Researcher: The target is a Gp49 family protein from Coriobacteriia.

Target sequence: MRIEKRVSPERVEDIIAEAEEGVWEPFPGVTIVAWRLPNGFTISDQSGCVDPSKYDRAIGLAIARDHLKAKVWQLEGYLLTQRVFDAEGF

Starting minibinder: SKYDEIKEKIVELFEQLYTIVDLIGEFRASGDKEYLEEAREKLEEIKEELEEFVKELKKDPEAYNEFENFIEQLKYAIKQRLEIIESQ

Co-folded model of the target and the binder:
């Protein structure tokens, strides 16, 4: 049985494309973004500005999404490593 | 608004960083340093683009002050990724 040895950007983009995105602005100057991944696992991140009057929602979203994509790569890397470990009988 | 173009540029730069996450991830998944070198090249291009943008932005000091925090966040994100690449 063959196990895929690497995470691909296509896999990551498929996960993100299927994720549910929630955006919440609970306080001036703060954007919280959550992704509920297709397997039900939730990750979140935030962006903010020290001076709330300089806050911009589109910039905040871009910052938080950048962080969230990095988290997806890390999660998928961990899962693949675990599957290879399990399959090789260590 | 007066600042719409500035905001759109900042979003665009963060979105370029968003695409570089894939290259660093592919390096970590495959061990192929060509992904890392491509990421470095793209980061240097983004750095130059940001430097040109900041140079133009500073011609309007009030605008620069308005967006300085986001500019510093961009600089930090680029630096952090370049340091990750150099540590490999």
């Amino acid at each position: 049985m063959r196990i895929e040895k690497r995470v691909s950007p296509e896999r990551v983009e498929d996960i993100i494309a299927e994720a549910e995105e929630g955006v919440w602005e609970p306080f001036p100057g703060v954007t919280i973004v959550a992704w509920r991944l297709p397997n039900g696992f939730t990750i979140s991140d935030q962006s903010g500005c020290v001076d709330p009057s300089k806050y911009d929602r589109a910039i905040g979203l871009a910052i938080a999404r950048d962080h969230l994509k990095a988290k997806v790569w890390q999660l998928e890397g961990y899962l693949l490593t675990q599957r290879v470990f399990d399959a090789e009988g260590f | 608004s007066k600042y719409d173009e500035i905001k759109e540029k900042i979003v665009e730069l963060f979105e370029q960083l968003y695409t570089i996450v894939d290259l660093i991830g592919e390096f970590r998944a495959s061990g192929d340093k060509e992904y890392l070198e491509e990421a470095r090249e793209k980061l240097e291009e983004i750095k130059e683009e940001l430097e040109e943008f900041v140079k133009e932005l500073k011609k309007d000091p009030e605008a620069y002050n308005e967006f300085e925090n986001f500019i510093e966040q961009l600089k930090y994100a680029i630096k952090q990724r370049l340091e990750i690449i150099e540590s490999q």

Modeller: The structures come from modelling and the effects on binding from scoring them, so nothing here is measured.

Researcher: The first candidate carries F70->Y. In the binder's third helix, F70 rests against the target's I59 and I63. What does a hydroxyl do there?

Modeller: The candidate is predicted to bind far more tightly and becomes the parent, the design on which further mutations are made. Y70 keeps both isoleucine contacts and hydrogen-bonds to the backbone of target D56. The hydroxyl probably anchors a ring that already suits this hydrophobic patch.

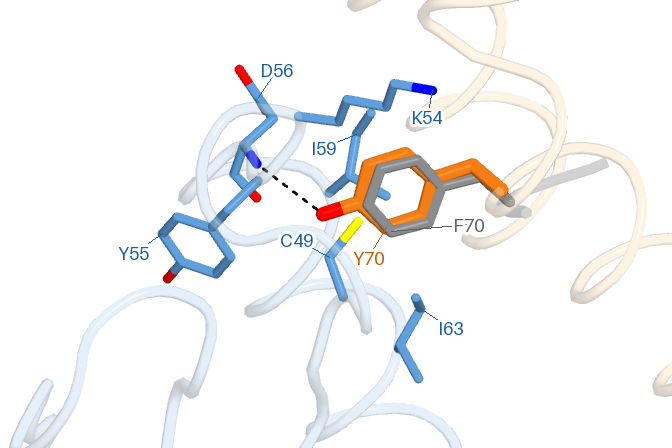
F70->Y near target D56, I59 and I63, with the old side chain gray, the new one orange and target residues blue. These views use one predicted model apiece and draw its polar contacts as dashes; only those that persist from model to model count as bonds in the text.

Researcher: What about E26->R with E66->D? Binder E26 lies against target P9 and W73, while E66 only grazes target S53 and K54.

Modeller: The score is about level, so the parent stays. R26 keeps P9 and forms a salt bridge with target E13 but leaves W73, and binder D66 just brushes K54. Binder Y18 also shifts from target R65 and D66 toward W73. Gains and losses may cancel, though the mutations cannot be judged separately.

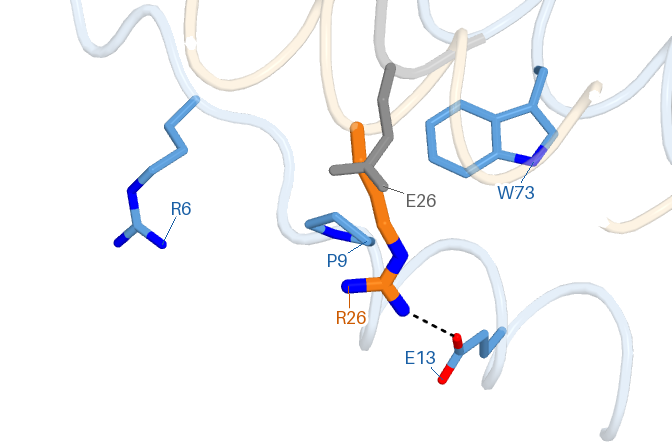
E26->R beside target P9, E13 and W73.

Researcher: G25, in the binder's first helix, makes only faint contact with target W73. How does G25->F fare?

Modeller: It is inferior by the score. F25 reaches target A70, W73 and Q74, while binder N69 loses contact with target C49. A bulky ring here may nudge the binder out of position elsewhere.

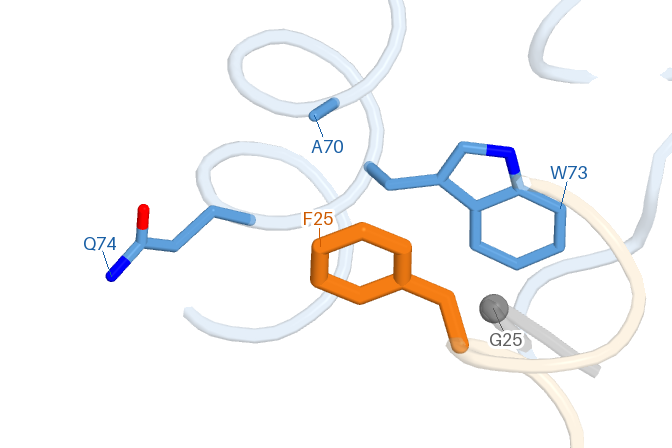
G25->F with target A70, W73 and Q74.

Researcher: One turn earlier, binder V21 sits against target K69 and A70. What happens with V21->M?

Modeller: This candidate is predicted to bind more weakly. M21 gives up those contacts and merely skims target W73. The flexible methionine seems not to settle where valine does.

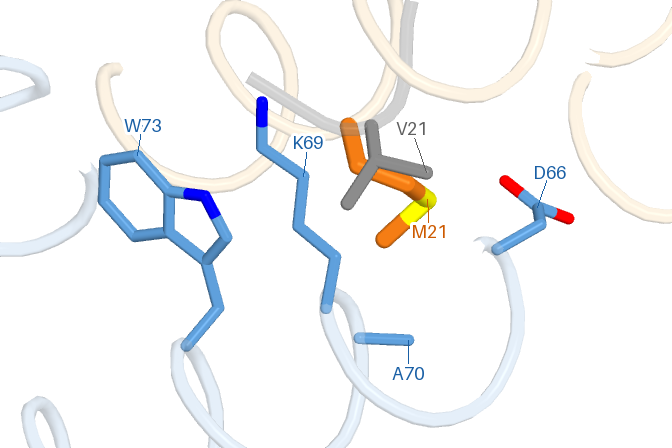
V21->M near target K69, A70 and W73.

Researcher: And K7->W? In the first helix, binder K7 leans on target D56 and forms a salt bridge with it.

Modeller: By the score it is far inferior. The modelling cannot place W7 reliably, so its contacts are unknown. Losing the positive charge beside D56 is a plausible cause, as is the added bulk.

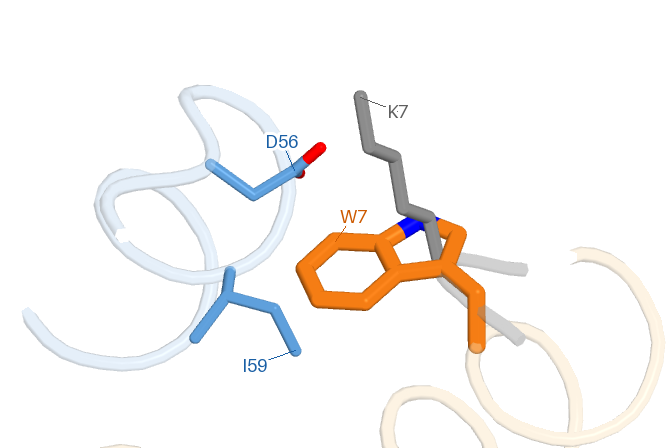
K7->W beside target D56 and I59.

Researcher: Binder Y18 lies along target R65, D66 and K69, and its backbone hydrogen-bonds to D66. What does Y18->F give?

Modeller: Weaker predicted binding. F18 touches the same residues, but the hydrogen bond disappears, and binder D22 and N69 lose touch with target P9 and C49, respectively. Because that bond comes from the backbone, removing the hydroxyl presumably acts indirectly, perhaps through a small change in seating.

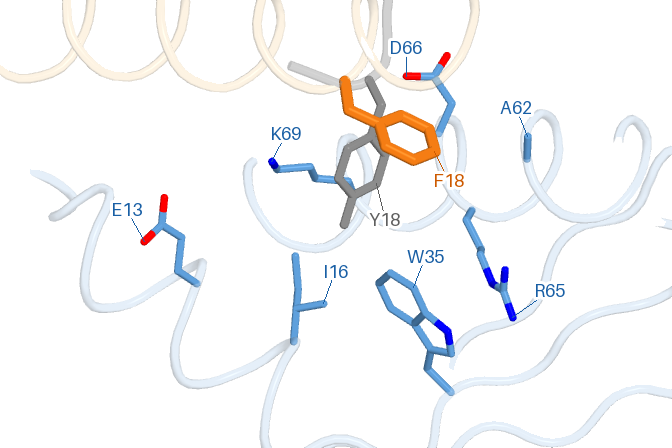
Y18->F with target R65, D66 and K69.

Researcher: How about E66->Q, where the binder's glutamate hardly reaches target S53 and K54?

Modeller: That is superior by the score and joins Y70 in the parent. Q66 hydrogen-bonds to the backbone of S53 and rests on K54, while contact with target C49 passes from binder N69 to Y70. An amide can donate a hydrogen bond to a backbone carbonyl, which a carboxylate cannot, and that may explain the gain.

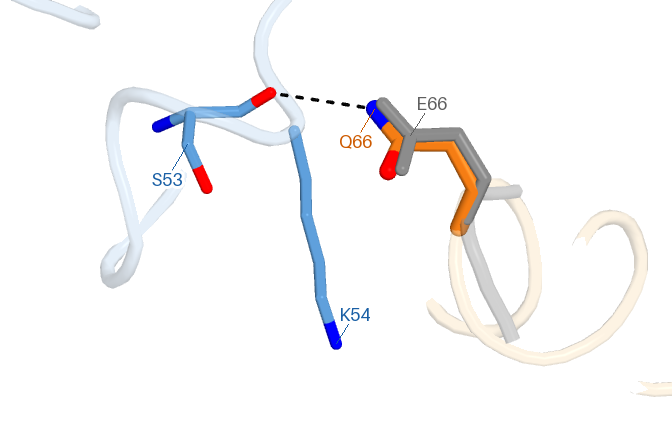
E66->Q next to target S53 and K54.

Researcher: The next candidate has V21->W, replacing the binder valine that touches target K69 and A70.

Modeller: It is predicted to bind more tightly, and W21 is carried forward. The tryptophan retains both contacts and hydrogen-bonds to target D66, including its backbone. Binder Y18 loses backbone hydrogen bonds to target D66 and K69, and binder E26 leaves target W73. The indole's broad surface and NH donor apparently outweigh those losses.

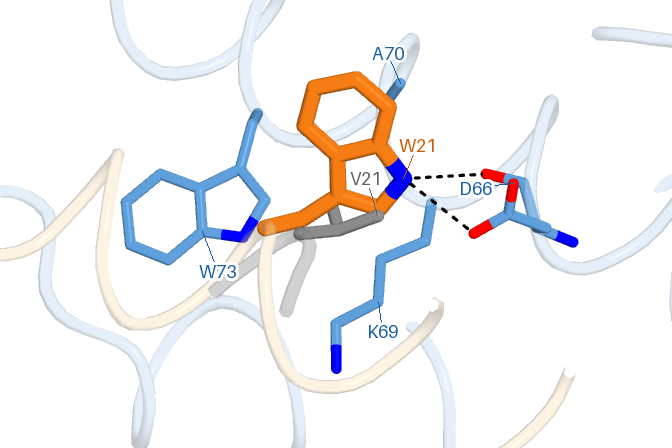
V21->W among target D66, K69, A70 and W73.

Researcher: Binder N65, in the third helix, hydrogen-bonds through its backbone to target K54. Does N65->D change anything?

Modeller: Predicted binding is essentially unchanged, and the parent keeps N65. D65 preserves the bond and adds a salt bridge with K54. Such a charge pair may gain little over leaving both groups in water.

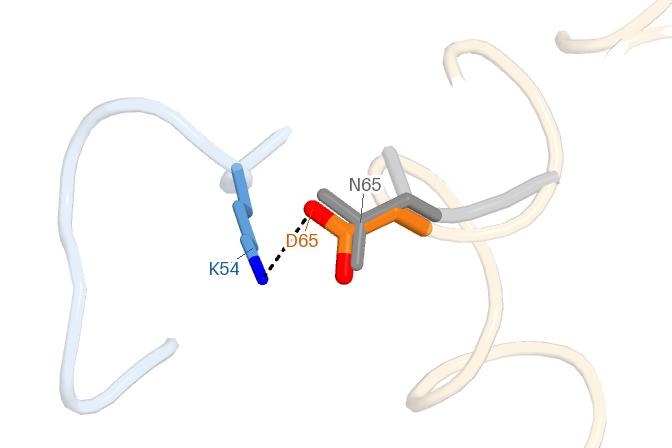
N65->D beside target K54.

Researcher: What of W21->F? Binder W21 covers target K69 and A70 and hydrogen-bonds to D66.

Modeller: The candidate is predicted to bind far more weakly. F21 contacts target K69, A70 and W73, and the backbone of binder R28 gains a bond to target R6, but the bonding to D66 is gone. This suggests that an aromatic ring alone cannot stand in for the indole.

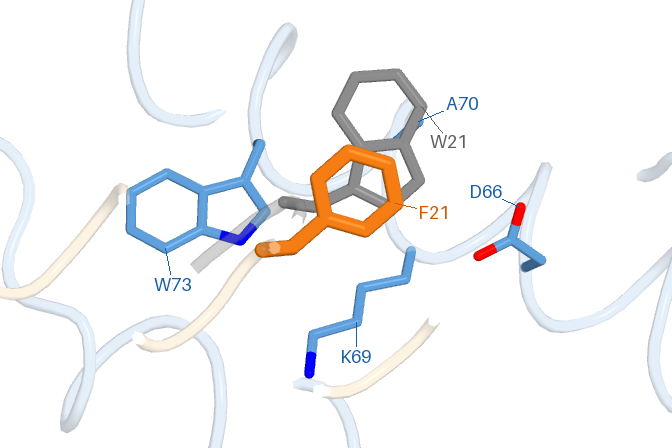
W21->F with target D66, K69, A70 and W73.

Researcher: And W21->K, at that same site against target D66, K69 and A70?

Modeller: It comes out far inferior by the score, so W21 remains. K21 still touches K69 and A70 and forms a salt bridge with D66, and binder R28 again bonds to target R6. A flexible, charged chain is probably a poor substitute for a rigid ring that packs and donates a hydrogen bond together.

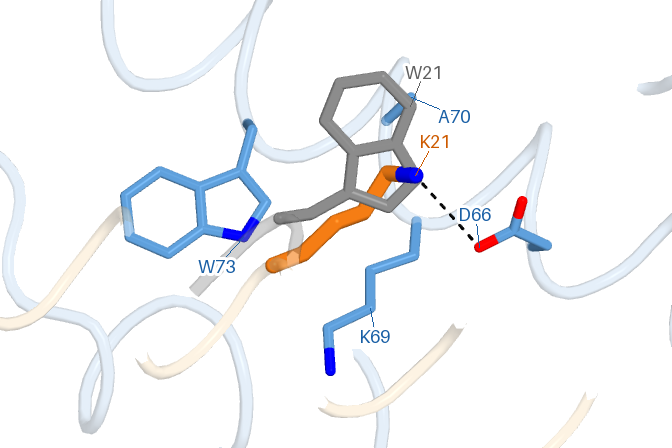
W21->K near target D66, K69 and A70.

Researcher: Binder K7 now touches target I59 as well as its salt-bridge partner, target D56. What does K7->R do?

Modeller: It scores about the same, and K7 stays. R7 keeps those interactions and adds target A58, while binder Y70 gains packing against D56. Set beside the tryptophan result, this suggests that positive charge matters more here than extra surface.

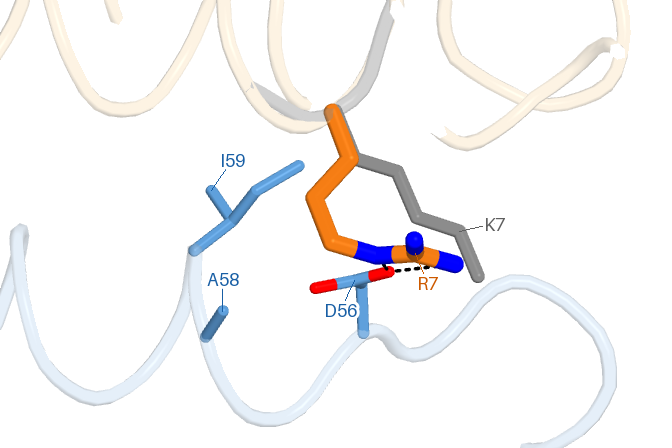
K7->R beside target D56, A58 and I59.

Researcher: D60 sits in a binder loop and has no lasting contact with the target. How does D60->L compare?

Modeller: There is no real difference in predicted binding, and it is not kept. L60 does not engage the target either, so the position is probably too remote to matter.

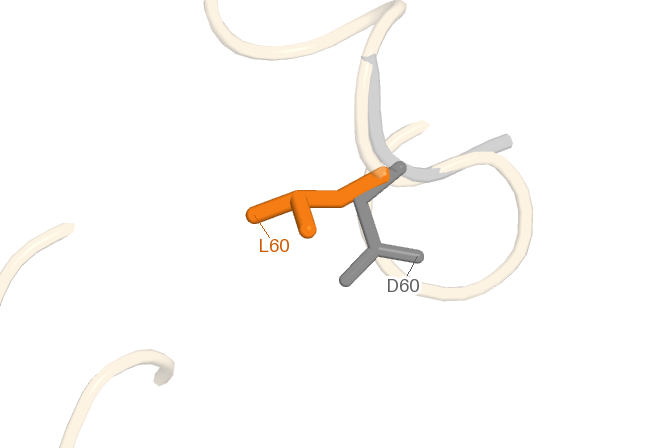
D60->L, with no target residue close enough to draw.

Researcher: What about N65->E, where the binder's backbone bonds to target K54?

Modeller: The candidate roughly ties with the parent, which is retained. E65 makes the same backbone bond. Asparagine, aspartate and glutamate all score alike, as one might expect of a main-chain interaction.

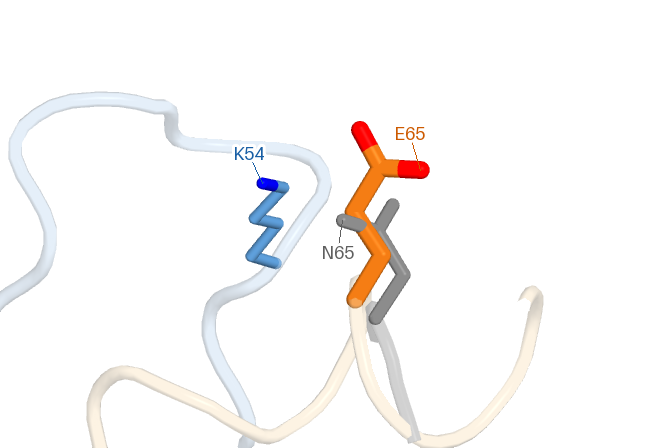
N65->E next to target K54.

Researcher: Binder Y70 touches target C49, I59 and I63 and bonds to the backbone of D56. What follows from Y70->W?

Modeller: Predicted binding holds about steady, so Y70 stays. W70 keeps that packing, adds target G48 and Y55, and bonds to the backbone of target K54 instead. Binder E26, N69 and Q73 also pick up target R6, C49 and G48, respectively. The contacts do not explain why these additions bring no gain, but either ring seems able to combine packing with a backbone bond.

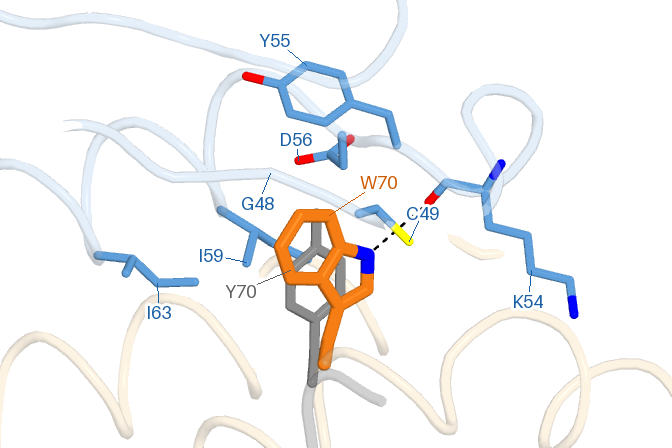
Y70->W among target G48, C49, K54, Y55, D56, I59 and I63.

Researcher: Take L17->V with D22->P, both in the binder's first helix. L17 just brushes target D66. D22 touches target P9 and W73, hydrogen-bonds to W73 and forms a salt bridge with target K69, while lying near the like-charged target E13.

Modeller: Together they are predicted to bind far more weakly. V17 has no stable contact, and P22 keeps only packing against W73. Binder V11 and Y18 lose target A58 and R65, respectively, and binder W21 loses its bond to the D66 backbone. Proline removes the polar interactions and may distort the helix, although its share cannot be separated from valine's.

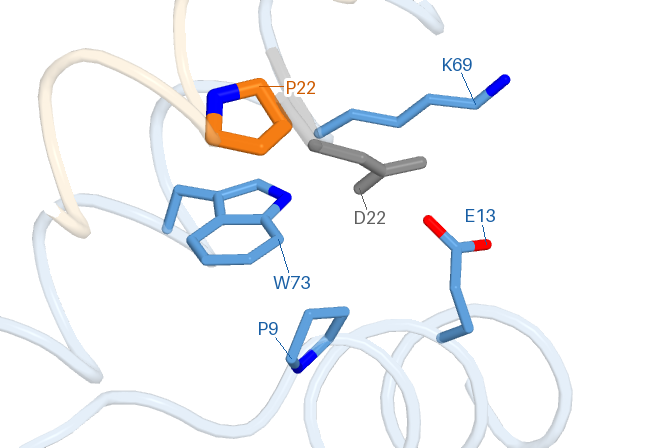
D22->P with target P9, E13, K69 and W73.

Researcher: And D22->I alone, replacing the aspartate that sits among target P9, E13, K69 and W73?

Modeller: That is inferior by the score. I22 touches only E13. Binder Y18 moves from target R65 and D66 to bond with E13 and W73, and binder W21 again loses its bond to the D66 backbone. Aspartate's salt bridge and hydrogen bond appear to be worth more than relief from the nearby negative charge.

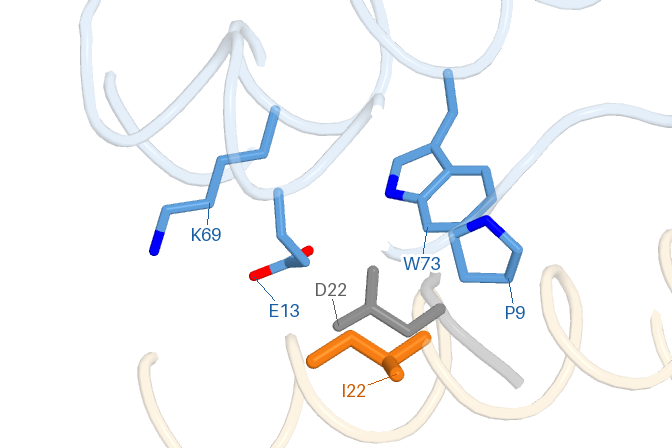
D22->I near target P9, E13, K69 and W73.

Researcher: Another candidate pairs Y18->S with N69->E. Binder Y18 rests on target R65, D66 and K69, while binder N69, in the third helix, now has no consistent contact.

Modeller: Tighter binding is predicted, and both mutations enter the parent. S18 scarcely reaches D66 and K69, but E69 settles against target C49 and V50 and hydrogen-bonds to the backbones of target V50 and D51. Binder Y70 gains target Y55, and binder Q73 bonds to the backbone of target G48. A carboxylate suits a loop's exposed NH groups, so this grip may outweigh the lost ring, though neither mutation is assessed alone.

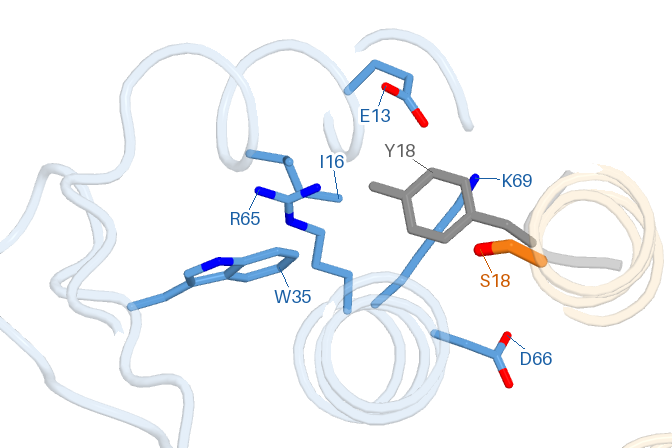
Y18->S beside target R65, D66 and K69.

Researcher: Binder I10, in the first helix, meets target I59. What does I10->L do?

Modeller: The score hardly moves, and I10 is retained. L10 also meets I59, suggesting that either similarly sized hydrophobic side chain serves.

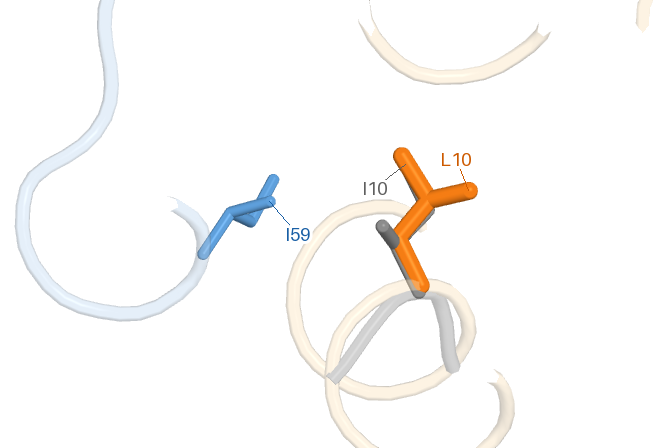
I10->L next to target I59.

Researcher: Which design ranks highest overall?

Modeller: The one carrying Y18->S, V21->W, E66->Q, N69->E and F70->Y. It is predicted to bind far more tightly than the starting design, and its interface is modelled with confidence.

Its sequence: SKYDEIKEKIVELFEQLSTIWDLIGEFRASGDKEYLEEAREKLEEIKEELEEFVKELKKDPEAYNQFEEYIEQLKYAIKQRLEIIESQ

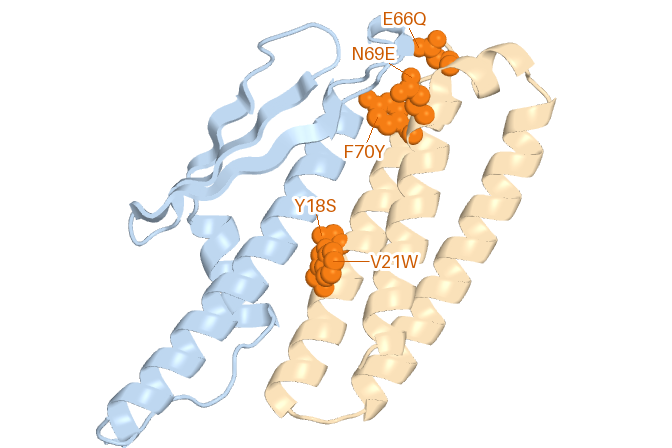
The final complex, with the target pale blue, the binder pale orange and side chains that differ from the start as orange spheres.

Researcher: What does this target want from a binder?

Modeller: The predictions favor hydrophobic packing combined with hydrogen bonds to the target's backbone. Binder I10, V11, F14 and F67 cover the patch around target I59. Binder position 70 does best with a ring that can donate a hydrogen bond, tyrosine or tryptophan, and position 21 with tryptophan against target D66, K69 and A70. Along the target's stretch from G48 to K54, the favored binder residues are polar: Q66, Q73 and E69, the last assessed only alongside S18.

They also favor keeping a positive charge at binder position 7, facing target D56, and aspartate at 22, facing target K69 and W73. Binder R81 pairs with target D66 but is never varied, and the substitutions at binder positions 10, 60 and 65 make little difference.

In the binder, the predictions argue against tryptophan at 7, phenylalanine at 18 or 25, and methionine, phenylalanine or lysine at 21. They likewise disfavor isoleucine at 22, and proline there together with V17. Added contacts alone do not reliably improve predicted binding, especially when they displace existing packing or hydrogen bonds.